Researcher: The surface this nanobody covers is mostly loops, with a hydrophobic stretch flanked by acidic side chains. It belongs to the C2 domain of human PI3K gamma (phosphatidylinositol 4,5-bisphosphate 3-kinase catalytic subunit gamma).

The target sequence is: CDRKFRVKIRGIDIPVLPRNTDLTVFVEANIQHGQQVLCQRRTSPKPFTEEVLWNVWLEFSIKIKDLPKGALLNLQIYCGKAPALSSKASAESPSSESKGKVQLLYYVNLLLIDHRFLLRRGEYVLHMWQISGKGEDQGSFNADKLTSATNPDKENSMSISILLD

The starting nanobody, numbered sequentially rather than by an antibody scheme, is: EVQLVESGGGLVQPGGSLRLSCAASGFTFSSYAMSWVRQAPGKGLEWIGRIVGIFPPDYNPSLESLVTISRDNSKNTLYLQMNSLRAEDTATYYCARIRRPRGGRRGDYYMDVWGQGTTVTVSS

Predicted complex (target, then binder):
């Protein structure tokens, strides 16, 4: 298929949120292979409430046929007061100023090609892992242990709803 | 098998400080919001505060200057630091797990698991 890979980010749902109401949230979606990010897209920031809906397609520059076996969709949730990750400001590497403006809170991985060598399609509600604060490598999490299926608490975790076509 | 066990209570002099602990087991501690509640003898329950993920804690405004809530997810432990204790802080202190049902309305939080409590007596 010559079509570019895309994912629809429907929204997120968090069970409990503190009373701080001046924060925004956005989703960063990465196509990863091993430790490499092959392509990255982001939603617009929105006010951070218990349920946040984007209903937006993120289209990646990589074609479906060019996805390597073992490619992951890595979804990350960031929180901050304003988008600090403009396309030019953070393209080379995270700076301390970029990290000081947004904070990674949650993440989840989804293997894009299943055990039958077919691209995953359909609607998914993925239960996300909470970042444990200091000591976690950004973007280098173990893919096998950091999926929705391996999340021990499916009833009380942040979830992200997506569509793959 | 979900359990919460408070400890660290006891007798303390007015003006003193005390740190209470709440040991959690049988569930994924890091994914739950947690709270402290107290009950003075013959009185109703008084909410102290809660801690949600890595966000700063929310406190009862009347107690905010006197207490600090923290957690250590690697030890599955919730803490309550109390300073400048007064006789009216004499109470049984409980920790509780907070939940929102997936079908519930926003803000429909409840405390589904409670510890047995630890008693703090502030007396000269």
């Amino acid at each position: 298929c010559d079509r570019k890979f895309r994912v629809k980010i429907r929204g997120i749902d968090i069970p409990v949120l503190p009373r701080n109401t001046d924060l925004t949230v956005f989703v960063e979606a990465n196509i990863q292979h091993g430790q490499q990010v092959l392509c990255q897209r982001r939603t617009s920031p929105k006010p951070f409430t218990e349920e946040v809906l984007w209903n937006v397609w993120l289209e990646f520059s990589i074609k479906i046929k060019d996805l390597p076996k073992g490619a992951l969709l890595n979804l990350q949730i960031y929180c901050g007061k304003a988008p600090a990750l403009s396309s030019k400001a953070s393209a080379e590497s995270p700076s301390s100023e970029s990290k000081g403006k947004v904070q990674l809170l949650y993440y989840v991985n989804l293997l894009l090609i299943d055990h039958r060598f077919l691209l995953r399609r359909g609607e998914y509600v993925l239960h996300m892992w909470q970042i444990s604060g200091k000591g976690e490598d950004q973007g280098s999490f173990n893919a096998d242990k950091l999926t929705s299926a391996t999340n021990p608490d499916k009833e009380n975790s942040m979830s992200i709803s997506i569509l793959l076509d | 098998e979900v359990q919460l066990v408070e400890s660290g209570g006891g007798l303390v002099q007015p003006g003193g400080s005390l740190r209470l602990s709440c040991a959690a087991s049988g569930f994924t501690f890091s994914s739950y919001a947690m709270s402290w509640v107290r009950q003075a003898p013959g009185k109703g329950l008084e909410w102290i505060g809660r801690i949600v993920g890595i966000f700063p804690p929310d406190y009862n405004p009347s107690l905010e200057s006197l207490v600090t809530i923290s957690r250590d997810n690697s030890k599955n432990t919730l803490y309550l630091q109390m300073n400048s204790l007064r006789a009216e802080d004499t109470a049984t202190y409980y920790c509780a797990r907070i939940r929102r049902p997936r079908g519930g309305r926003r803000g429909d939080y409840y405390m589904d698991v409670w510890g047995q409590g630890t008693t703090v007596t502030v007396s000269s």

How do they meet?

Modeller: All the structures and binding outcomes here are computational estimates, and none has been measured. Of the binder's three recognition loops, CDR1 meets target D153 and N156, CDR2 covers target V16, L17, P18 and L105, and CDR3 reaches target D13, E50 and E155.

Researcher: What does V52Y do in CDR2?

Modeller: Computed binding goes down. Valine rests against target V16, L17 and P18, whereas the tyrosine variant cannot be placed reliably. The larger ring may be hard to accommodate in this setting.

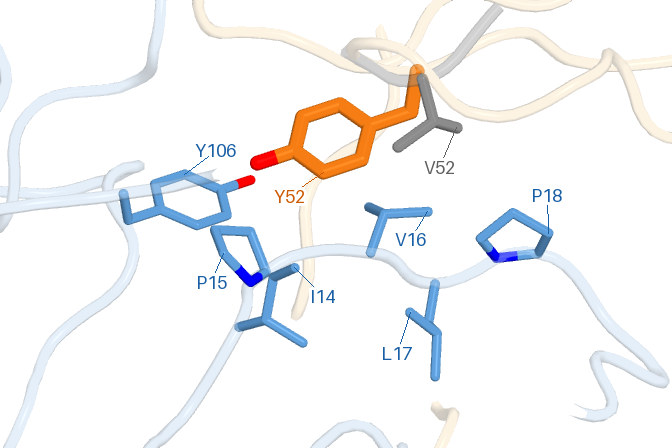
V52Y near target I14 to P18 and Y106, with the old side chain gray, the new one orange and target residues blue. The close-ups each come from a single predicted structure, whose polar contacts are dashed; the text follows the consensus of the predictions, so the two can differ.

Researcher: And A33M in CDR1 with R102H in CDR3?

Modeller: The pair is predicted to be harmful. Binder A33 sits against target V16, while R102 only grazes target D13 and E155. The variant has no dependable bound arrangement, and neither substitution can be singled out.

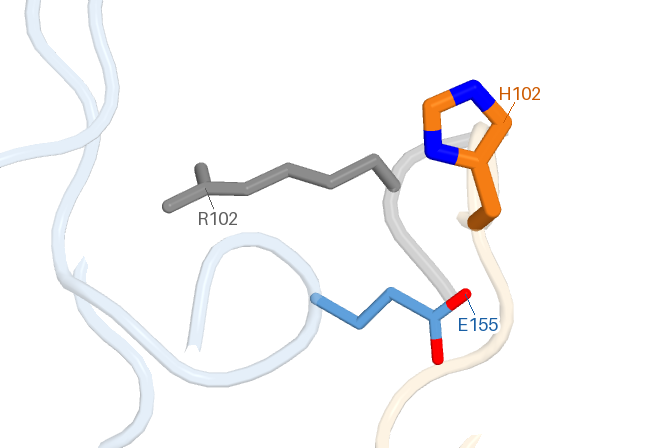
R102H near target E155, with the old binder laid onto the new pose.

Researcher: What about I54P in CDR2 with R106P in CDR3?

Modeller: Computed binding hardly moves, so neither is kept. Binder P54 retains target L105 but loses Q103, and P106 only brushes target E50, where arginine packed. Binder R99 loses its salt bridge to target E155, perhaps offset by new contacts with target D153, R19 and L17.

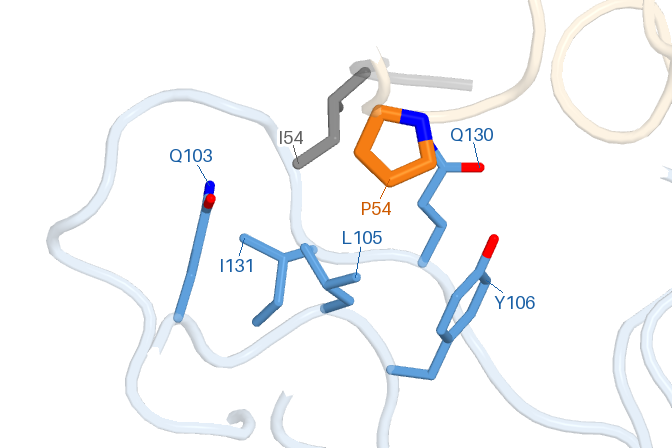
I54P with target Q103, L105, Y106, Q130 and I131.

Researcher: Suppose V52Y comes with I54L?

Modeller: Together they are predicted to be harmless, without a gain. Binder Y52 lies along target I14, P15 and V16 and hydrogen-bonds to target Y106, while L54 touches target L105 and I131. Since V52Y alone is harmful, the nearby leucine seems to help accommodate the ring.

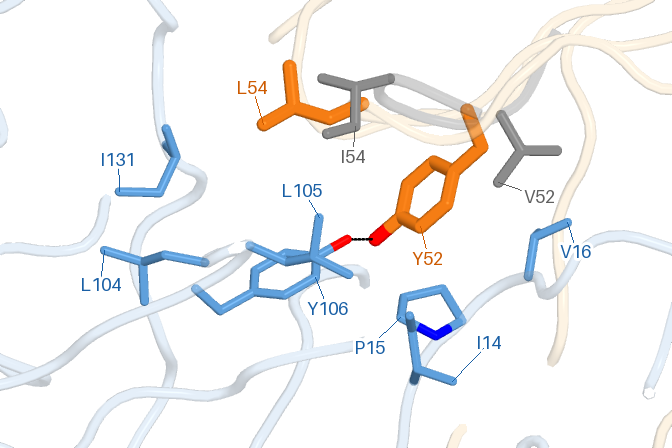
V52Y and I54L with target I14 to V16, L104 to Y106 and I131.

Researcher: How does T28R fare in CDR1?

Modeller: It leaves computed binding about level. Threonine skims target P152 and D153. Arginine reaches target W129 and K145, but repulsion from that lysine may cancel the added packing, and binder S31 loses its hydrogen bond to target D153. The starting sequence remains the working design.

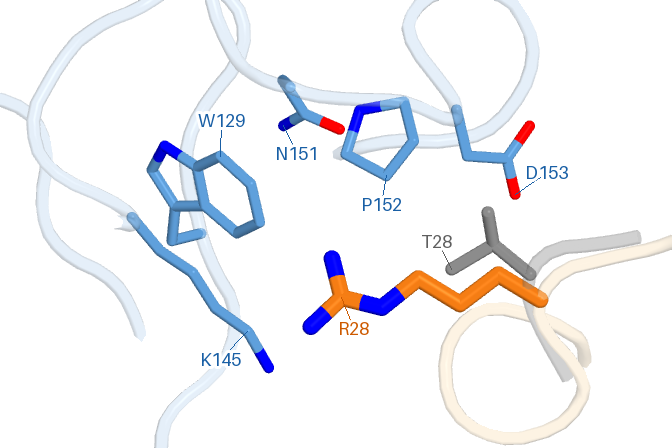
T28R with target W129, K145 and N151 to D153.

Researcher: What happens with S31T in CDR1 and Y109H in CDR3?

Modeller: Computed binding goes up slightly, and both enter the working design. Binder T31 keeps serine's hydrogen bonds to target D153 and N156. Histidine, like tyrosine, contacts target V16 and E50, but the shorter side chain bonds to the backbone of target P15 instead of L17. Binder R50 takes up the L17 backbone. The credit belongs to the pair.

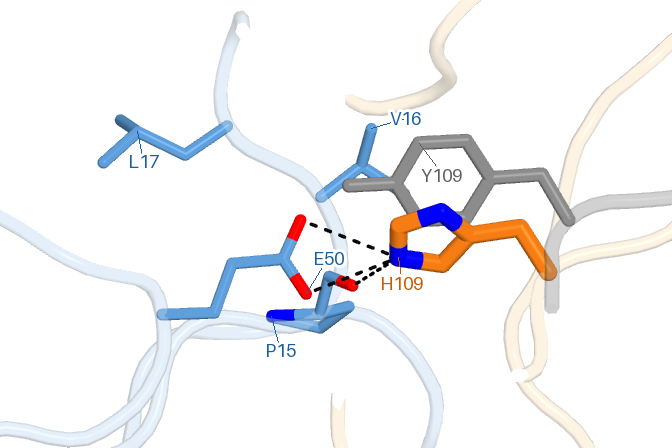
Y109H with target P15, V16, L17 and E50.

Researcher: And Y32H in CDR1 with F55V in CDR2?

Modeller: That variant is predicted to be very harmful. Binder Y32 leans on target N156, and F55 fills a hydrophobic patch of target L17, P18, L23, F48 and L105. After the change, no reliable pose emerges. Valine is plausibly too small for that patch, though Y32H may contribute.

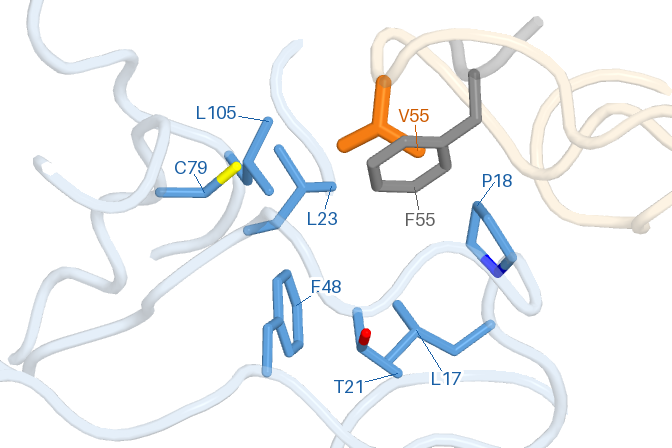
F55V with target L17, P18, L23, F48 and L105.

Researcher: What does R99Y do in CDR3?

Modeller: It is predicted to be harmless, but is not kept. Arginine's salt bridge to target E155 disappears, and tyrosine finds no lasting partner. Binder R100 also shifts, leaving target D13 for contact with E50. The E155 bridge appears dispensable when neighbours can rearrange.

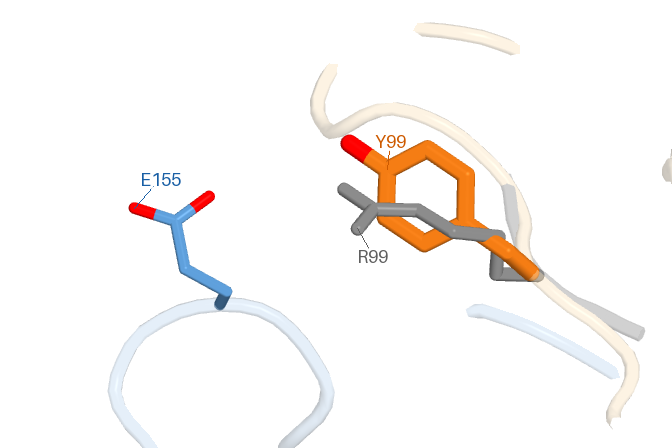
R99Y with target E155.

Researcher: What about I54L together with R106P?

Modeller: Computed binding goes up sharply, and both join the working design. Direct contacts explain little. Binder position 54 trades packing against target L105 for glancing contact with I131, S132 and G133, and P106 only skims target E50 and E51. However, binder R100 gains a salt bridge to target E50. Proline restricts the backbone and might shape CDR3 favorably, although this pair cannot establish that.

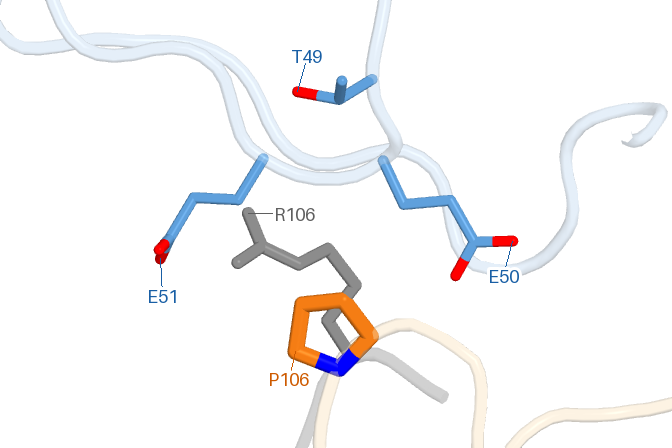
R106P with target T49, E50 and E51.

Researcher: How do I98V and H109Y fare, both in CDR3?

Modeller: They are predicted to be harmful. Either residue at binder position 98 only grazes target V16. Tyrosine bonds to the backbone of target L17 in place of P15, while binder R50 loses its bond to L17 and binder R100 its bridge to target E50. Those losses may outweigh new contacts at the edges.

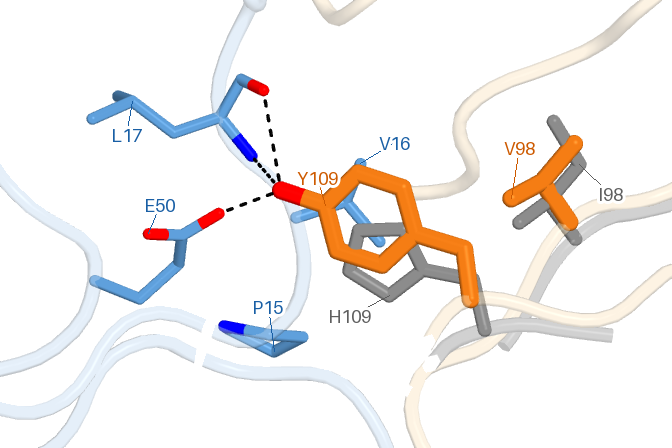
H109Y and I98V with target P15, V16, L17 and E50.

Researcher: And P106R alone?

Modeller: Computed binding goes down. Yet arginine forms salt bridges with target D13 and E51, where proline scarcely touches the surface, so the contacts do not explain the result. This single substitution shows that proline contributes in the working design, possibly by making the loop less costly to order.

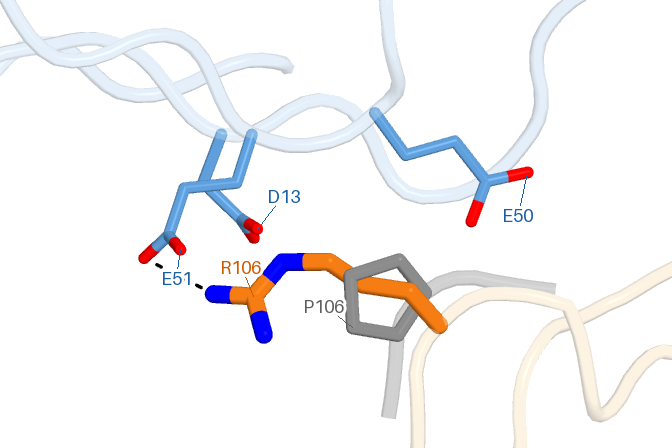
P106R with target D13, E50 and E51.

Researcher: What follows from L54I with H109Y?

Modeller: Computed binding goes down steeply. Binder I54 returns to target L105, and Y109 switches from the target's P15 backbone to that of L17. Binder R50 again loses L17, while binder R100 and G107 lose polar links to target E50. Disrupting that network may matter, but either substitution could contribute.

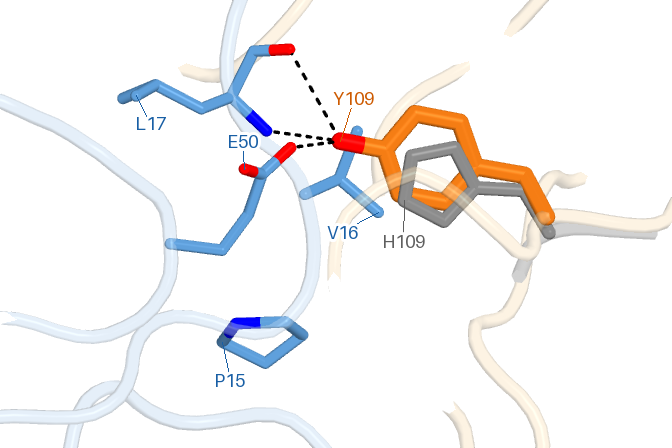
H109Y with target P15, V16, L17 and E50.

Researcher: What about Y32R in CDR1 with R100N in CDR3?

Modeller: The combination is predicted to be very harmful. Binder Y32 contacts target N156, while R100 lies against target P15 and bridges to D13 and E50. Short, neutral asparagine cannot form those salt bridges, which is a plausible cause. But the variant has no trustworthy pose, and it also lacks the ring of Y32.

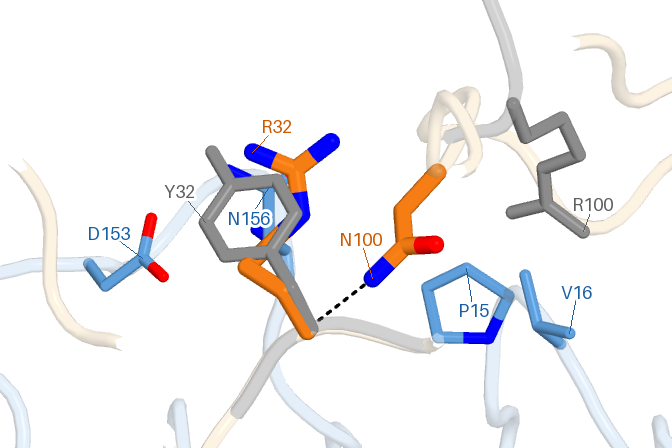
R100N and Y32R near target P15, V16, D153 and N156, with the old binder laid onto the new pose.

Researcher: What does G53S do in CDR2?

Modeller: It is predicted to be helpful and enters the working design. Serine, like glycine, only brushes target Q130, but neighbouring binder L54 now settles against target L105, Y106 and Q130. Replacing flexible glycine may steady the loop so that leucine packs better.

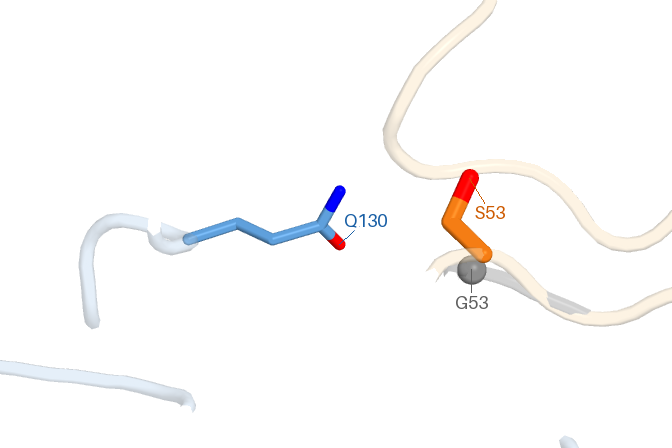
G53S with target Q130.

Researcher: And S53G with H109Y?

Modeller: Computed binding goes down by a large margin. Glycine still skims target Q130, but binder L54 loses target L105 and Y106, fitting the idea that position 53 supports its neighbour. Tyrosine again takes the target's L17 backbone, which binder R50 releases. Both changes could add to the drop.

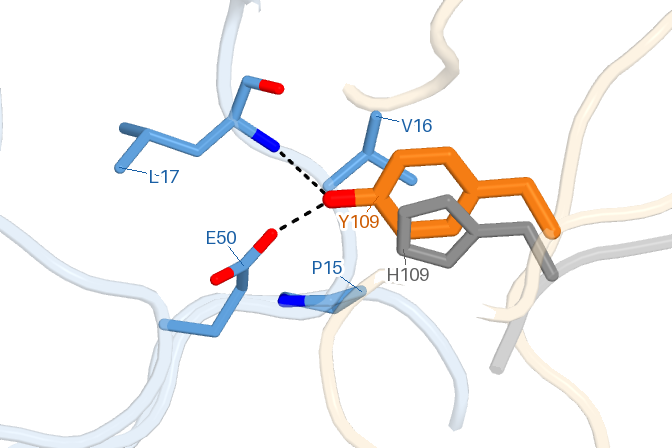
H109Y with target P15, V16, L17 and E50.

Researcher: How about S53N with I98V?

Modeller: These are predicted to be harmless, and the working design stands. Binder N53 lightly touches target Y106 and Q130, while the smaller V98 loosens contact with target V16. Binder H109 loses its bond to the target's P15 backbone, but binder R100 bonds to the backbone of target I14 and P15, perhaps compensating.

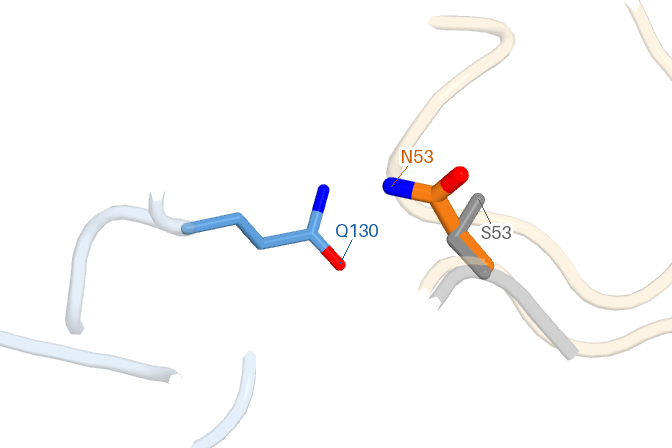
S53N with target Q130.

Researcher: What happens with V52I and H109Y?

Modeller: This pair is predicted to be strongly harmful. Isoleucine covers target V16, L17 and P18 as valine does, and tyrosine again swaps target P15 for L17. Binder L54 loses target I131, F55 loses target F48, and R100 loses its bridge to target E50. Every variant restoring Y109 does worse, which implicates tyrosine, though it is never changed alone.

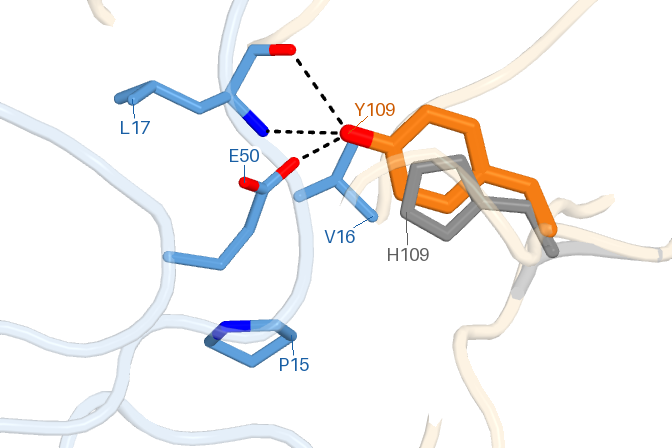
H109Y with target P15, V16, L17 and E50.

Researcher: And T31N with V52I?

Modeller: Computed binding is essentially unchanged, so neither is kept. Binder N31 preserves the hydrogen bonds to target D153 and N156, and I52 keeps valine's hydrophobic partners. Isoleucine is tolerated here, which further suggests that H109Y drives the previous loss.

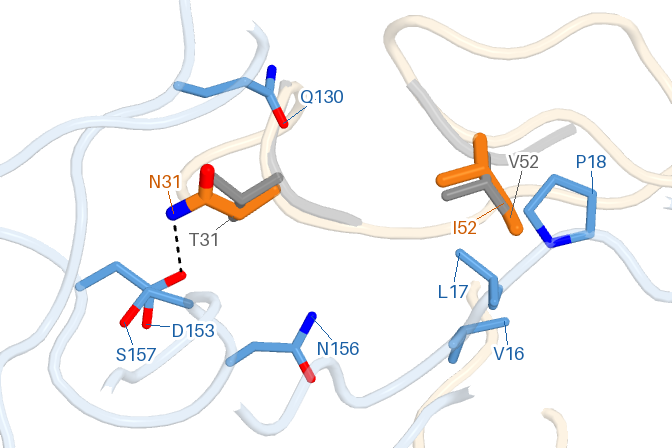
T31N and V52I with target V16 to P18, Q130, D153 and N156.

Researcher: Which design is best overall?

Modeller: The one carrying S31T, G53S, I54L, R106P and Y109H. Its predicted binding is far better than that of the start, with moderate confidence in the modelled interface.

Its sequence is: EVQLVESGGGLVQPGGSLRLSCAASGFTFSTYAMSWVRQAPGKGLEWIGRIVSLFPPDYNPSLESLVTISRDNSKNTLYLQMNSLRAEDTATYYCARIRRPRGGRPGDHYMDVWGQGTTVTVSS

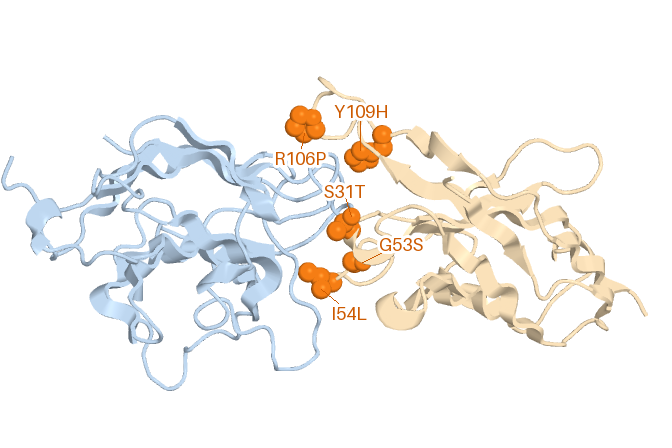
The whole final complex, with the target pale blue, the binder pale orange and side chains that differ from the start as orange spheres.

Researcher: What does this target want from a binder?

Modeller: The predictions favor hydrophobic cover over the target's V16 to P18 stretch and the patch beside it. On the binder, that means a small A33, valine or isoleucine at 52, and an aromatic F55 reaching target L23, F48 and L105. Binder L54 packs around target L105 and Y106, apparently helped by serine or asparagine rather than glycine at 53.

Around that centre, they favor well-placed polar groups. Binder R100 pairs with target D13 and E50, H109 bonds to target E50 and the P15 backbone while leaving L17 to binder R50, and a small polar residue at 31 bonds to target D153. At binder position 106 they prefer proline to arginine, even though arginine makes more contacts.

They argue against tyrosine at binder position 52 without an accommodating neighbour, and against restoring it at 109. Paired substitutions also suggest caution about enlarging binder A33 or replacing Y32, F55 or R100. An added salt bridge is no assurance of better predicted binding here, because a residue that hardly touches the target may do more by positioning its neighbours.